Researcher: The target is a bacterial HTH arsR-type domain-containing protein: MIKSTAQQFPLSESQIALIARALADSRRFRILIQIGDSEQALPCAEVLKVHPVSAATVSHHTKELERAGLIATLREGKYASFMIQREVLHAYARQLMQI

The starting nanobody, numbered sequentially along its chain, is: AVQLQASGGGFVQPGGSLRLSCAASGFTFSNYLMGWFRQAPGKEREFVSAISYSGGLTYYADSVKGRFTISRDNSKNTVYLQMNSLRAEDTATYYCAAYKPGSSSYSSFQYWGQGTQVTVSS

Modeller: All structures and binding effects here are predictions, so experiments might show something different.

Researcher: What does Y99->W + S105->H do in the binder's CDR3?

Modeller: Y99 rests against target E66 and A72, hydrogen-bonding to E66 and the T73 backbone, while binder S105 grazes E66. The mutant scores below the starting design, which remains the template, our best so far. No reliable pose emerges, but tryptophan lacks the hydroxyl that probably makes those bonds.

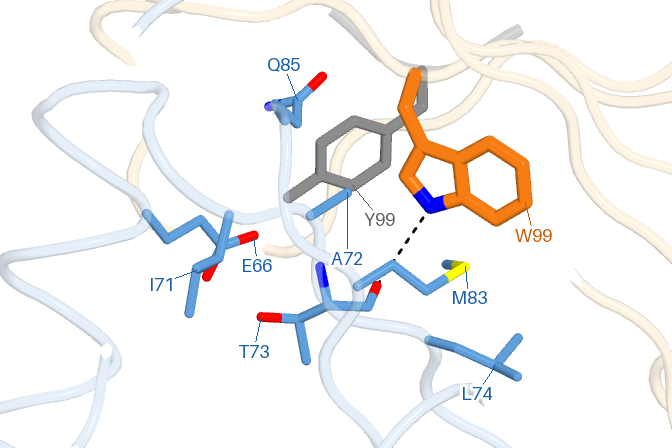
Y99->W is shown near target E66, A72 and T73, with the old side chain gray, the new one orange and target residues blue. Throughout, dashed lines are the polar contacts of just the one model drawn; the text follows the consensus of the predictions, so the two can differ.

Researcher: What about L57->I + Y99->A?

Modeller: L57, in CDR2, brushes target I84 and R86, and Y99 links target E66 and T73. This is expected to be a weaker binder. Its placement is uncertain, though losing both ring and hydroxyl at 99 is a plausible cause.

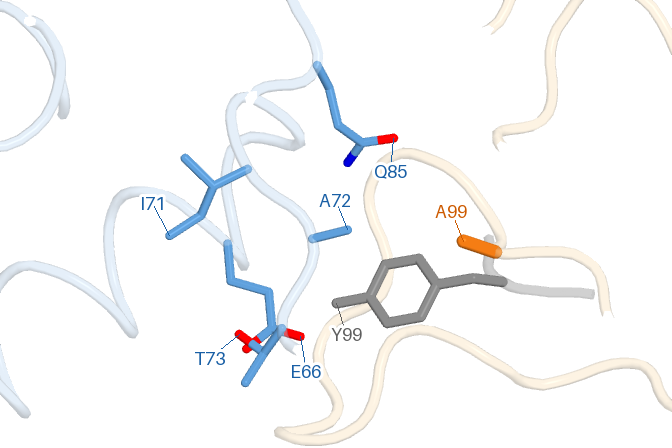
Y99->A is shown beside target E66, A72 and T73.

Researcher: And Y53->S + G55->N, both in CDR2?

Modeller: Y53 lies against target F9, E87 and V88 and bonds to the V88 backbone; G55 just reaches target E87. The pair is predicted to diminish binding. Without a dependable pose, I can only infer that serine is too small and polar to cover that patch.

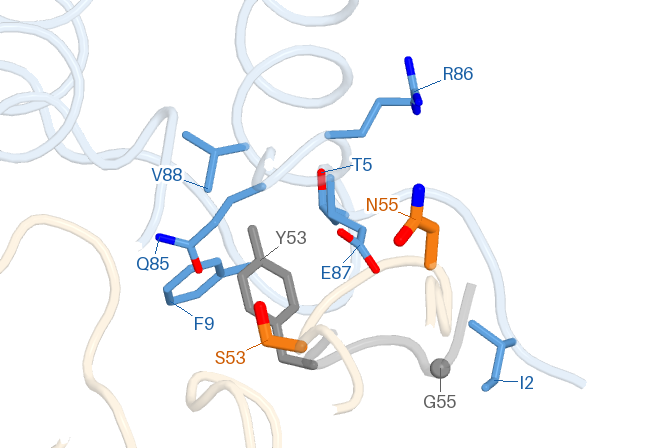
Y53->S + G55->N is overlaid on the template's pose near target F9, E87 and V88.

Researcher: How does Y99->F + S108->D fare?

Modeller: Both original residues hydrogen-bond to the target's T73 backbone, and Y99 also bonds to target E66. The mutant scores far below the template, with no clear pose. Phenylalanine drops the hydroxyl, and aspartate cannot donate a bond as serine can, so both links to T73 may go.

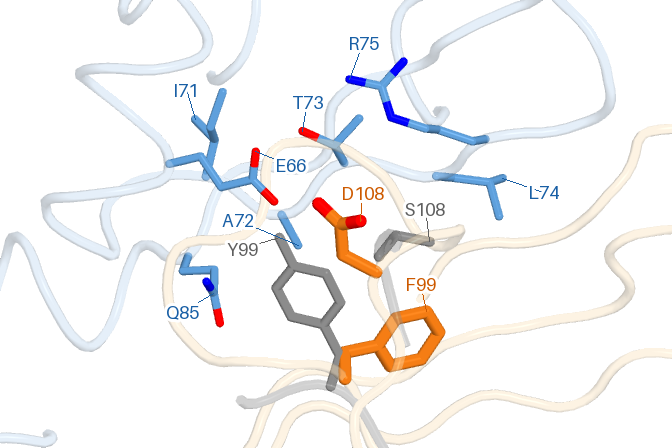
Y99->F + S108->D is overlaid on the template's pose near target E66, T73 and R75.

Researcher: What happens with S54->I + S108->R?

Modeller: S54, in CDR2, holds target E87 through both backbone and side chain, while S108 bonds to target T73. These swaps are predicted to be damaging. The new contacts are unresolved, but bulky replacements may fit poorly where small hydroxyls meet the target.

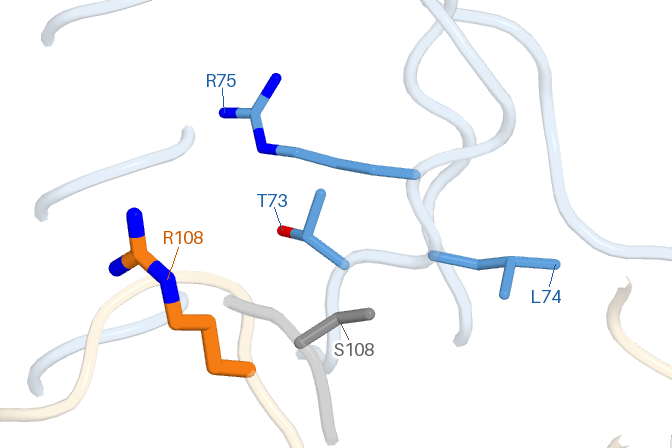
S108->R is shown beside target T73, L74 and R75.

Researcher: And L33->I + P101->I?

Modeller: L33, in CDR1, lightly touches target A72 and Q85; P101, in CDR3, has no lasting partner. The mutant scores below the template and cannot be placed reliably. Such sparse contacts don't explain the result.

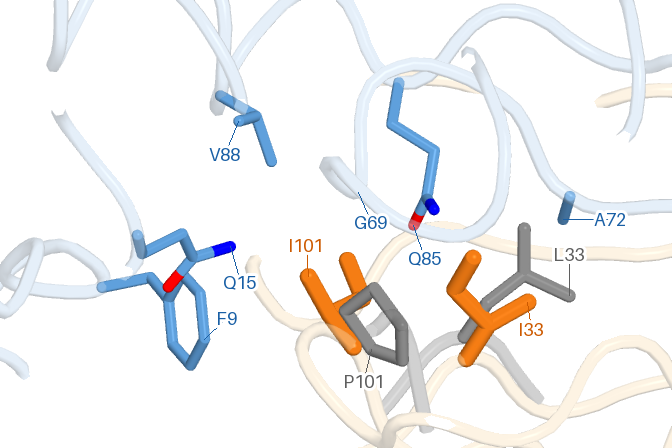
L33->I + P101->I is shown near target F9, A72 and Q85.

Researcher: What about S52->R + Y59->F in CDR2?

Modeller: S52 hydrogen-bonds to target E87. Y59 sits against target Q40, A41 and M83 and bonds to the I84 backbone. A much weaker binder is expected, with no trustworthy pose. Arginine may be too long despite its complementary charge, and phenylalanine lacks the bonding hydroxyl; either could be responsible.

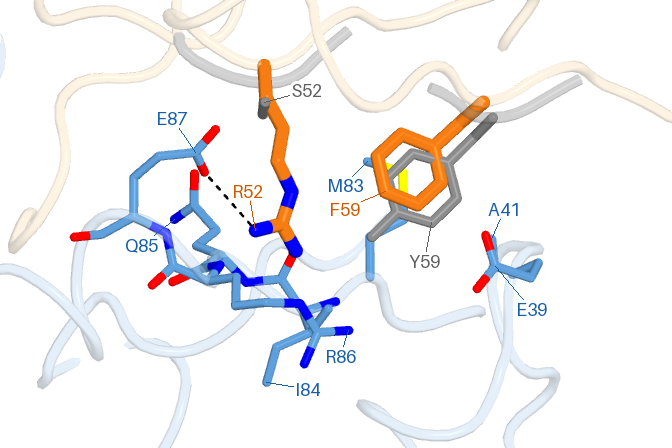
S52->R + Y59->F is shown near target A41, M83, I84 and E87.

Researcher: How does L57->E + Y106->P fare?

Modeller: L57 only skims target I84 and R86, and Y106, in CDR3, makes no consistent contact. The pair is predicted to boost binding and becomes the template. E57 settles against I84 and R86, forming a salt bridge with the arginine, while P106 grazes target R75. The charge pairing probably helps, although proline may also shape the loop.

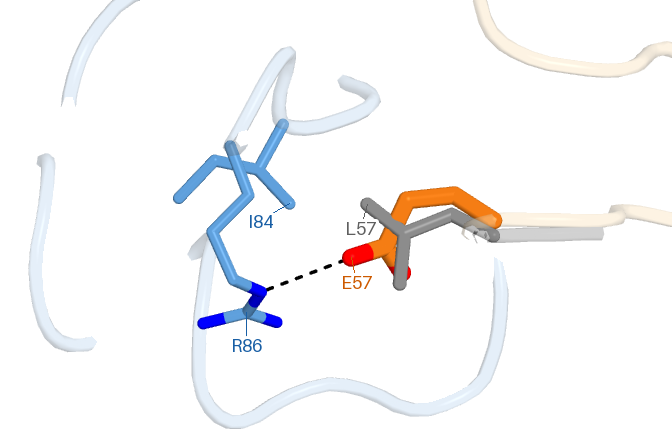
L57->E is shown beside target I84 and R86.

Researcher: From there, what does E57->Y + Y99->W do?

Modeller: E57 has that salt bridge, and Y99 contacts target E66, A72 and T73. This mutant scores far below the template. Its pose is uncertain, but it gives up both the charge at 57 and the hydroxyl at 99, plausibly disturbing separate anchors.

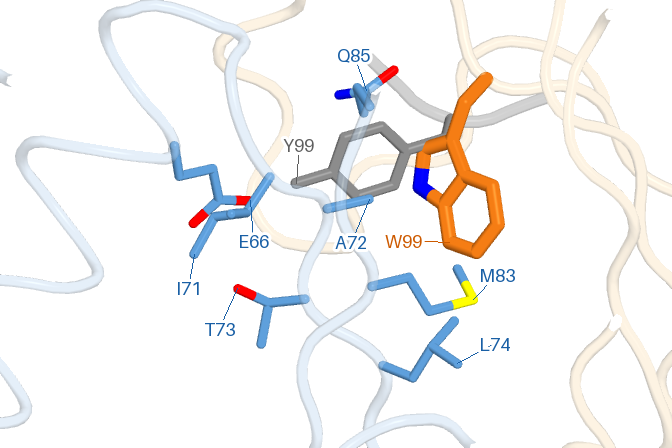
Y99->W is shown among target E66, A72, T73 and M83.

Researcher: And Y53->L + P101->A?

Modeller: In this template, Y53 leans on target Q85, E87 and V88, and P101 brushes target E66 and Q85. The mutant is expected to be a much stronger binder, so both swaps carry forward. L53 meets target F9 and E87, bonding to E87 through its backbone, and A101 grazes target F9, Q85 and V88. Leucine may supply nonpolar cover that serine lacks while fitting more easily than tyrosine, though its effect isn't isolated.

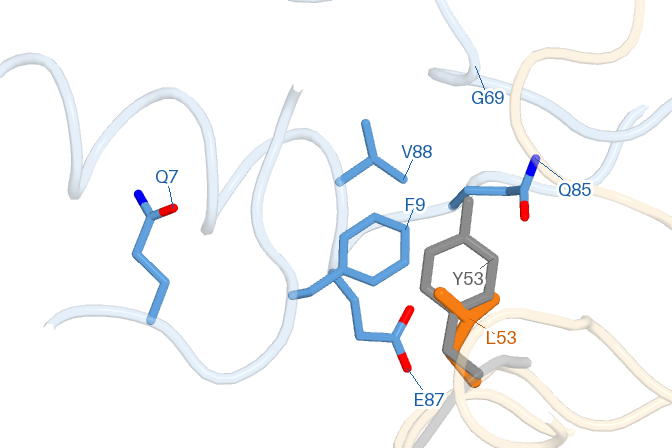
Y53->L is shown near target F9, E87 and V88.

Researcher: What about S103->Y + S108->A in CDR3?

Modeller: S103 lightly touches target E66 and R67, and S108 now has no regular partner. The swaps are predicted to diminish binding. Y103 reaches target Q15, A68 and G69, but binder N31 loses its contact with target F9. Accommodating the ring may shift the binder at a cost elsewhere.

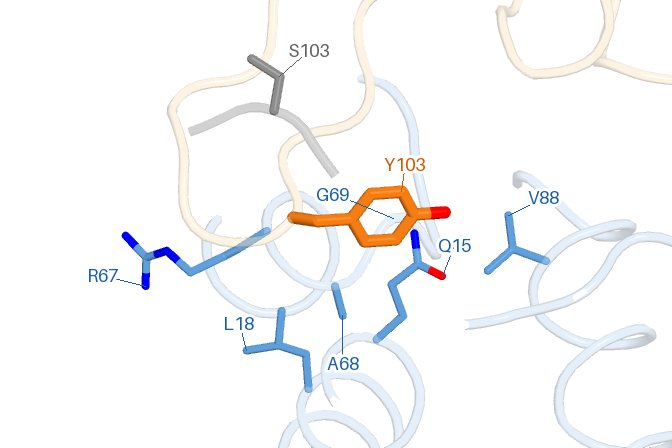
S103->Y is shown near target Q15, A68 and G69, with the template overlaid on the mutant's pose.

Researcher: What happens with A101->P + S104->G?

Modeller: A101 skims target F9, Q85 and V88, while S104 has no persistent contact. The mutant scores above the template and replaces it. The restored proline just reaches target Q85, and the backbones of binder S103 and G104 now bond to the target's R67 backbone. Binder S107 gains a backbone bond to target E66, and binder F109 meets target M83. Glycine's flexibility may let CDR3 lie closer, perhaps helped by proline.

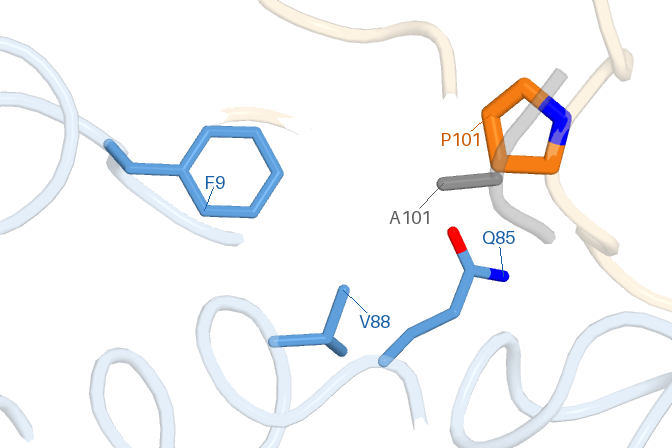
A101->P is shown near target F9, Q85 and V88.

Researcher: How does S52->K + Y99->R fare?

Modeller: S52 bonds to target E87, and Y99 to target E66 and T73. The combination is predicted to be severely damaging, and no reliable pose emerges. Positive charge near those glutamates apparently cannot replace the fit of serine and tyrosine.

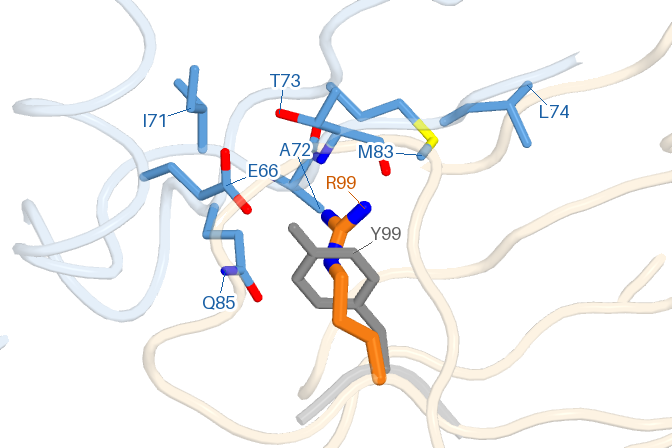
Y99->R is overlaid on the template's pose near target E66, A72 and T73.

Researcher: And S54->R + G102->S?

Modeller: S54 hydrogen-bonds to target E87, and G102, in CDR3, skirts target E66 through G69. This is expected to be a weaker binder. R54 touches target F9 and E87 but keeps only its backbone bond, while S102 meets target R67. Binder G55 and G56 gain backbone bonds to E87, yet binder N31, L53 and S103 lose contacts with F9, E87 and R67, respectively. Those losses and the missing hydroxyl at 54 probably outweigh the gains.

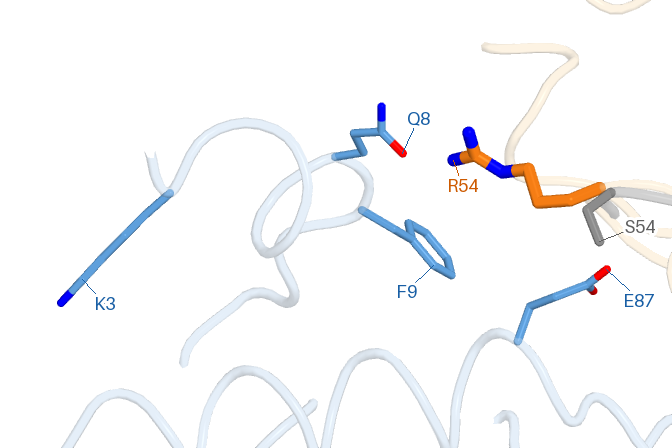
S54->R is shown near target F9 and E87.

Researcher: What does Y59->I + G102->D do?

Modeller: Y59 covers target Q40, A41 and M83 and bonds to I84; G102 lies near target E66. The mutant scores far below the template, with its placement unresolved. Isoleucine lacks tyrosine's reach and hydroxyl, and aspartate may be repelled by E66.

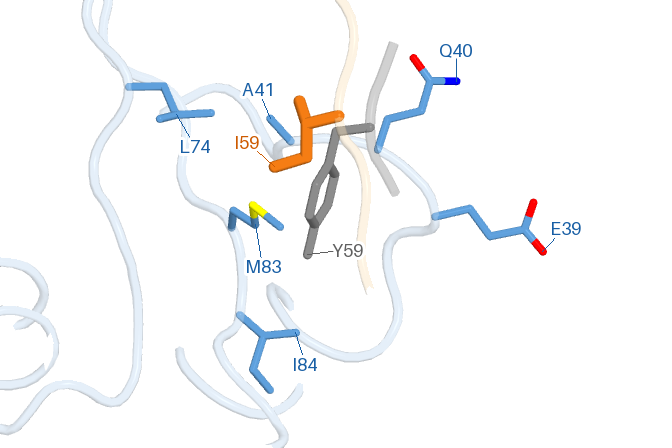
Y59->I is shown beside target Q40, A41, M83 and I84.

Researcher: What about G55->N + Y99->F?

Modeller: G55 grazes target E87, and Y99 bridges target E66 and T73. Predicted binding diminishes sharply, with no dependable pose. The missing hydroxyl is again a suspect, but asparagine could also strain a CDR2 turn suited to glycine.

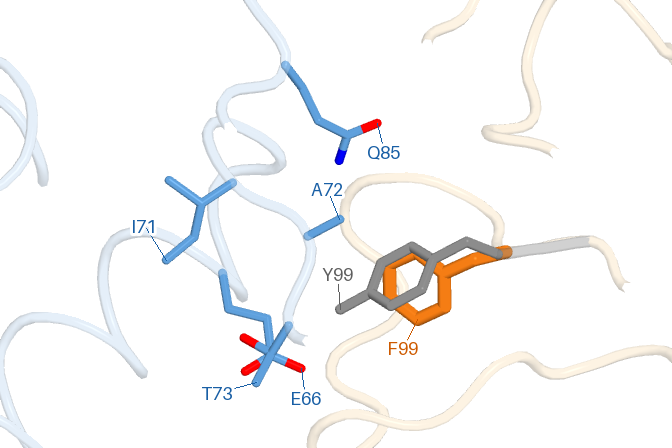
Y99->F is overlaid on the template's pose near target E66, A72 and T73.

Researcher: And E57->I + G102->W?

Modeller: E57 contacts target I84 and pairs with R86, though it sits near the like-charged E87. G102 brushes target E66 through G69. The swaps are predicted to be tolerated, scoring about level, so the template stays. I57 touches R86 without a salt bridge. W102 spreads over target F9, L11, Q15, A68, G69 and V88 and bonds to the A68 backbone. Binder Y99 gains packing against E66 but loses its bond to target T73, and binder S103 and G104 lose theirs to target R67. Added packing seems to offset the lost polar contacts.

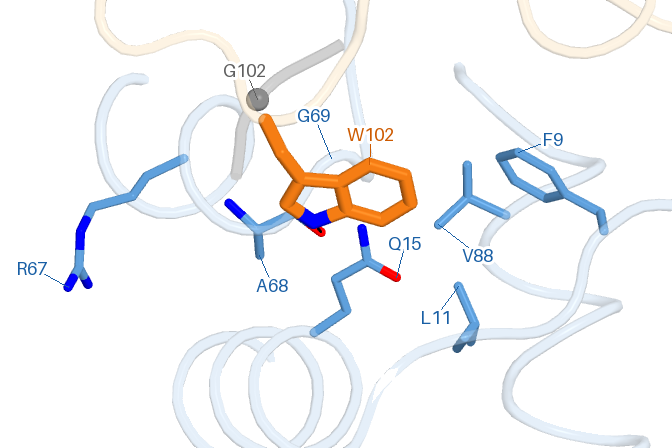
G102->W is shown among target F9, L11, Q15, A68 and V88.

Researcher: Which design comes out best overall?

Modeller: It carries Y53->L + L57->E + S104->G + Y106->P and is expected to be a much stronger binder than the start: AVQLQASGGGFVQPGGSLRLSCAASGFTFSNYLMGWFRQAPGKEREFVSAISLSGGETYYADSVKGRFTISRDNSKNTVYLQMNSLRAEDTATYYCAAYKPGSGSPSSFQYWGQGTQVTVSS

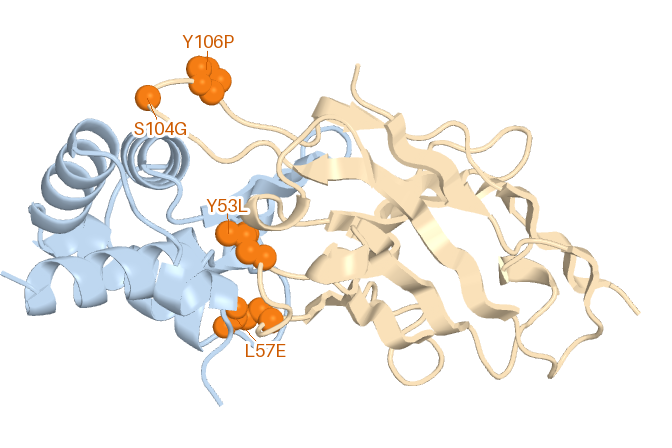
The final complex has the target in pale blue and the binder in pale orange, with side chains that differ from the start as orange spheres.

Researcher: So what does this target want from a binder?

Modeller: The predictions favor tyrosine at binder 99, bonding to target E66 and T73, and at 59, covering target Q40, A41 and M83 while bonding to I84. In CDR2 they also favor small hydroxyls at 52 and 54 for target E87, leucine at 53 against target F9, and glutamate at 57 opposite target R86, though isoleucine there is tolerated alongside tryptophan at 102. In CDR3, serine at 103 and glycine at 104 appear to suit backbone pairing with target R67. Binder F37 and F47 cover target L74, and binder N31 meets target F9, but no mutant tests them.

The predictions argue against replacing either anchoring tyrosine, putting long basic residues at 52 or 54 merely to match charge, or placing asparagine at 55. Because the swaps come in pairs, each single-position preference remains an inference.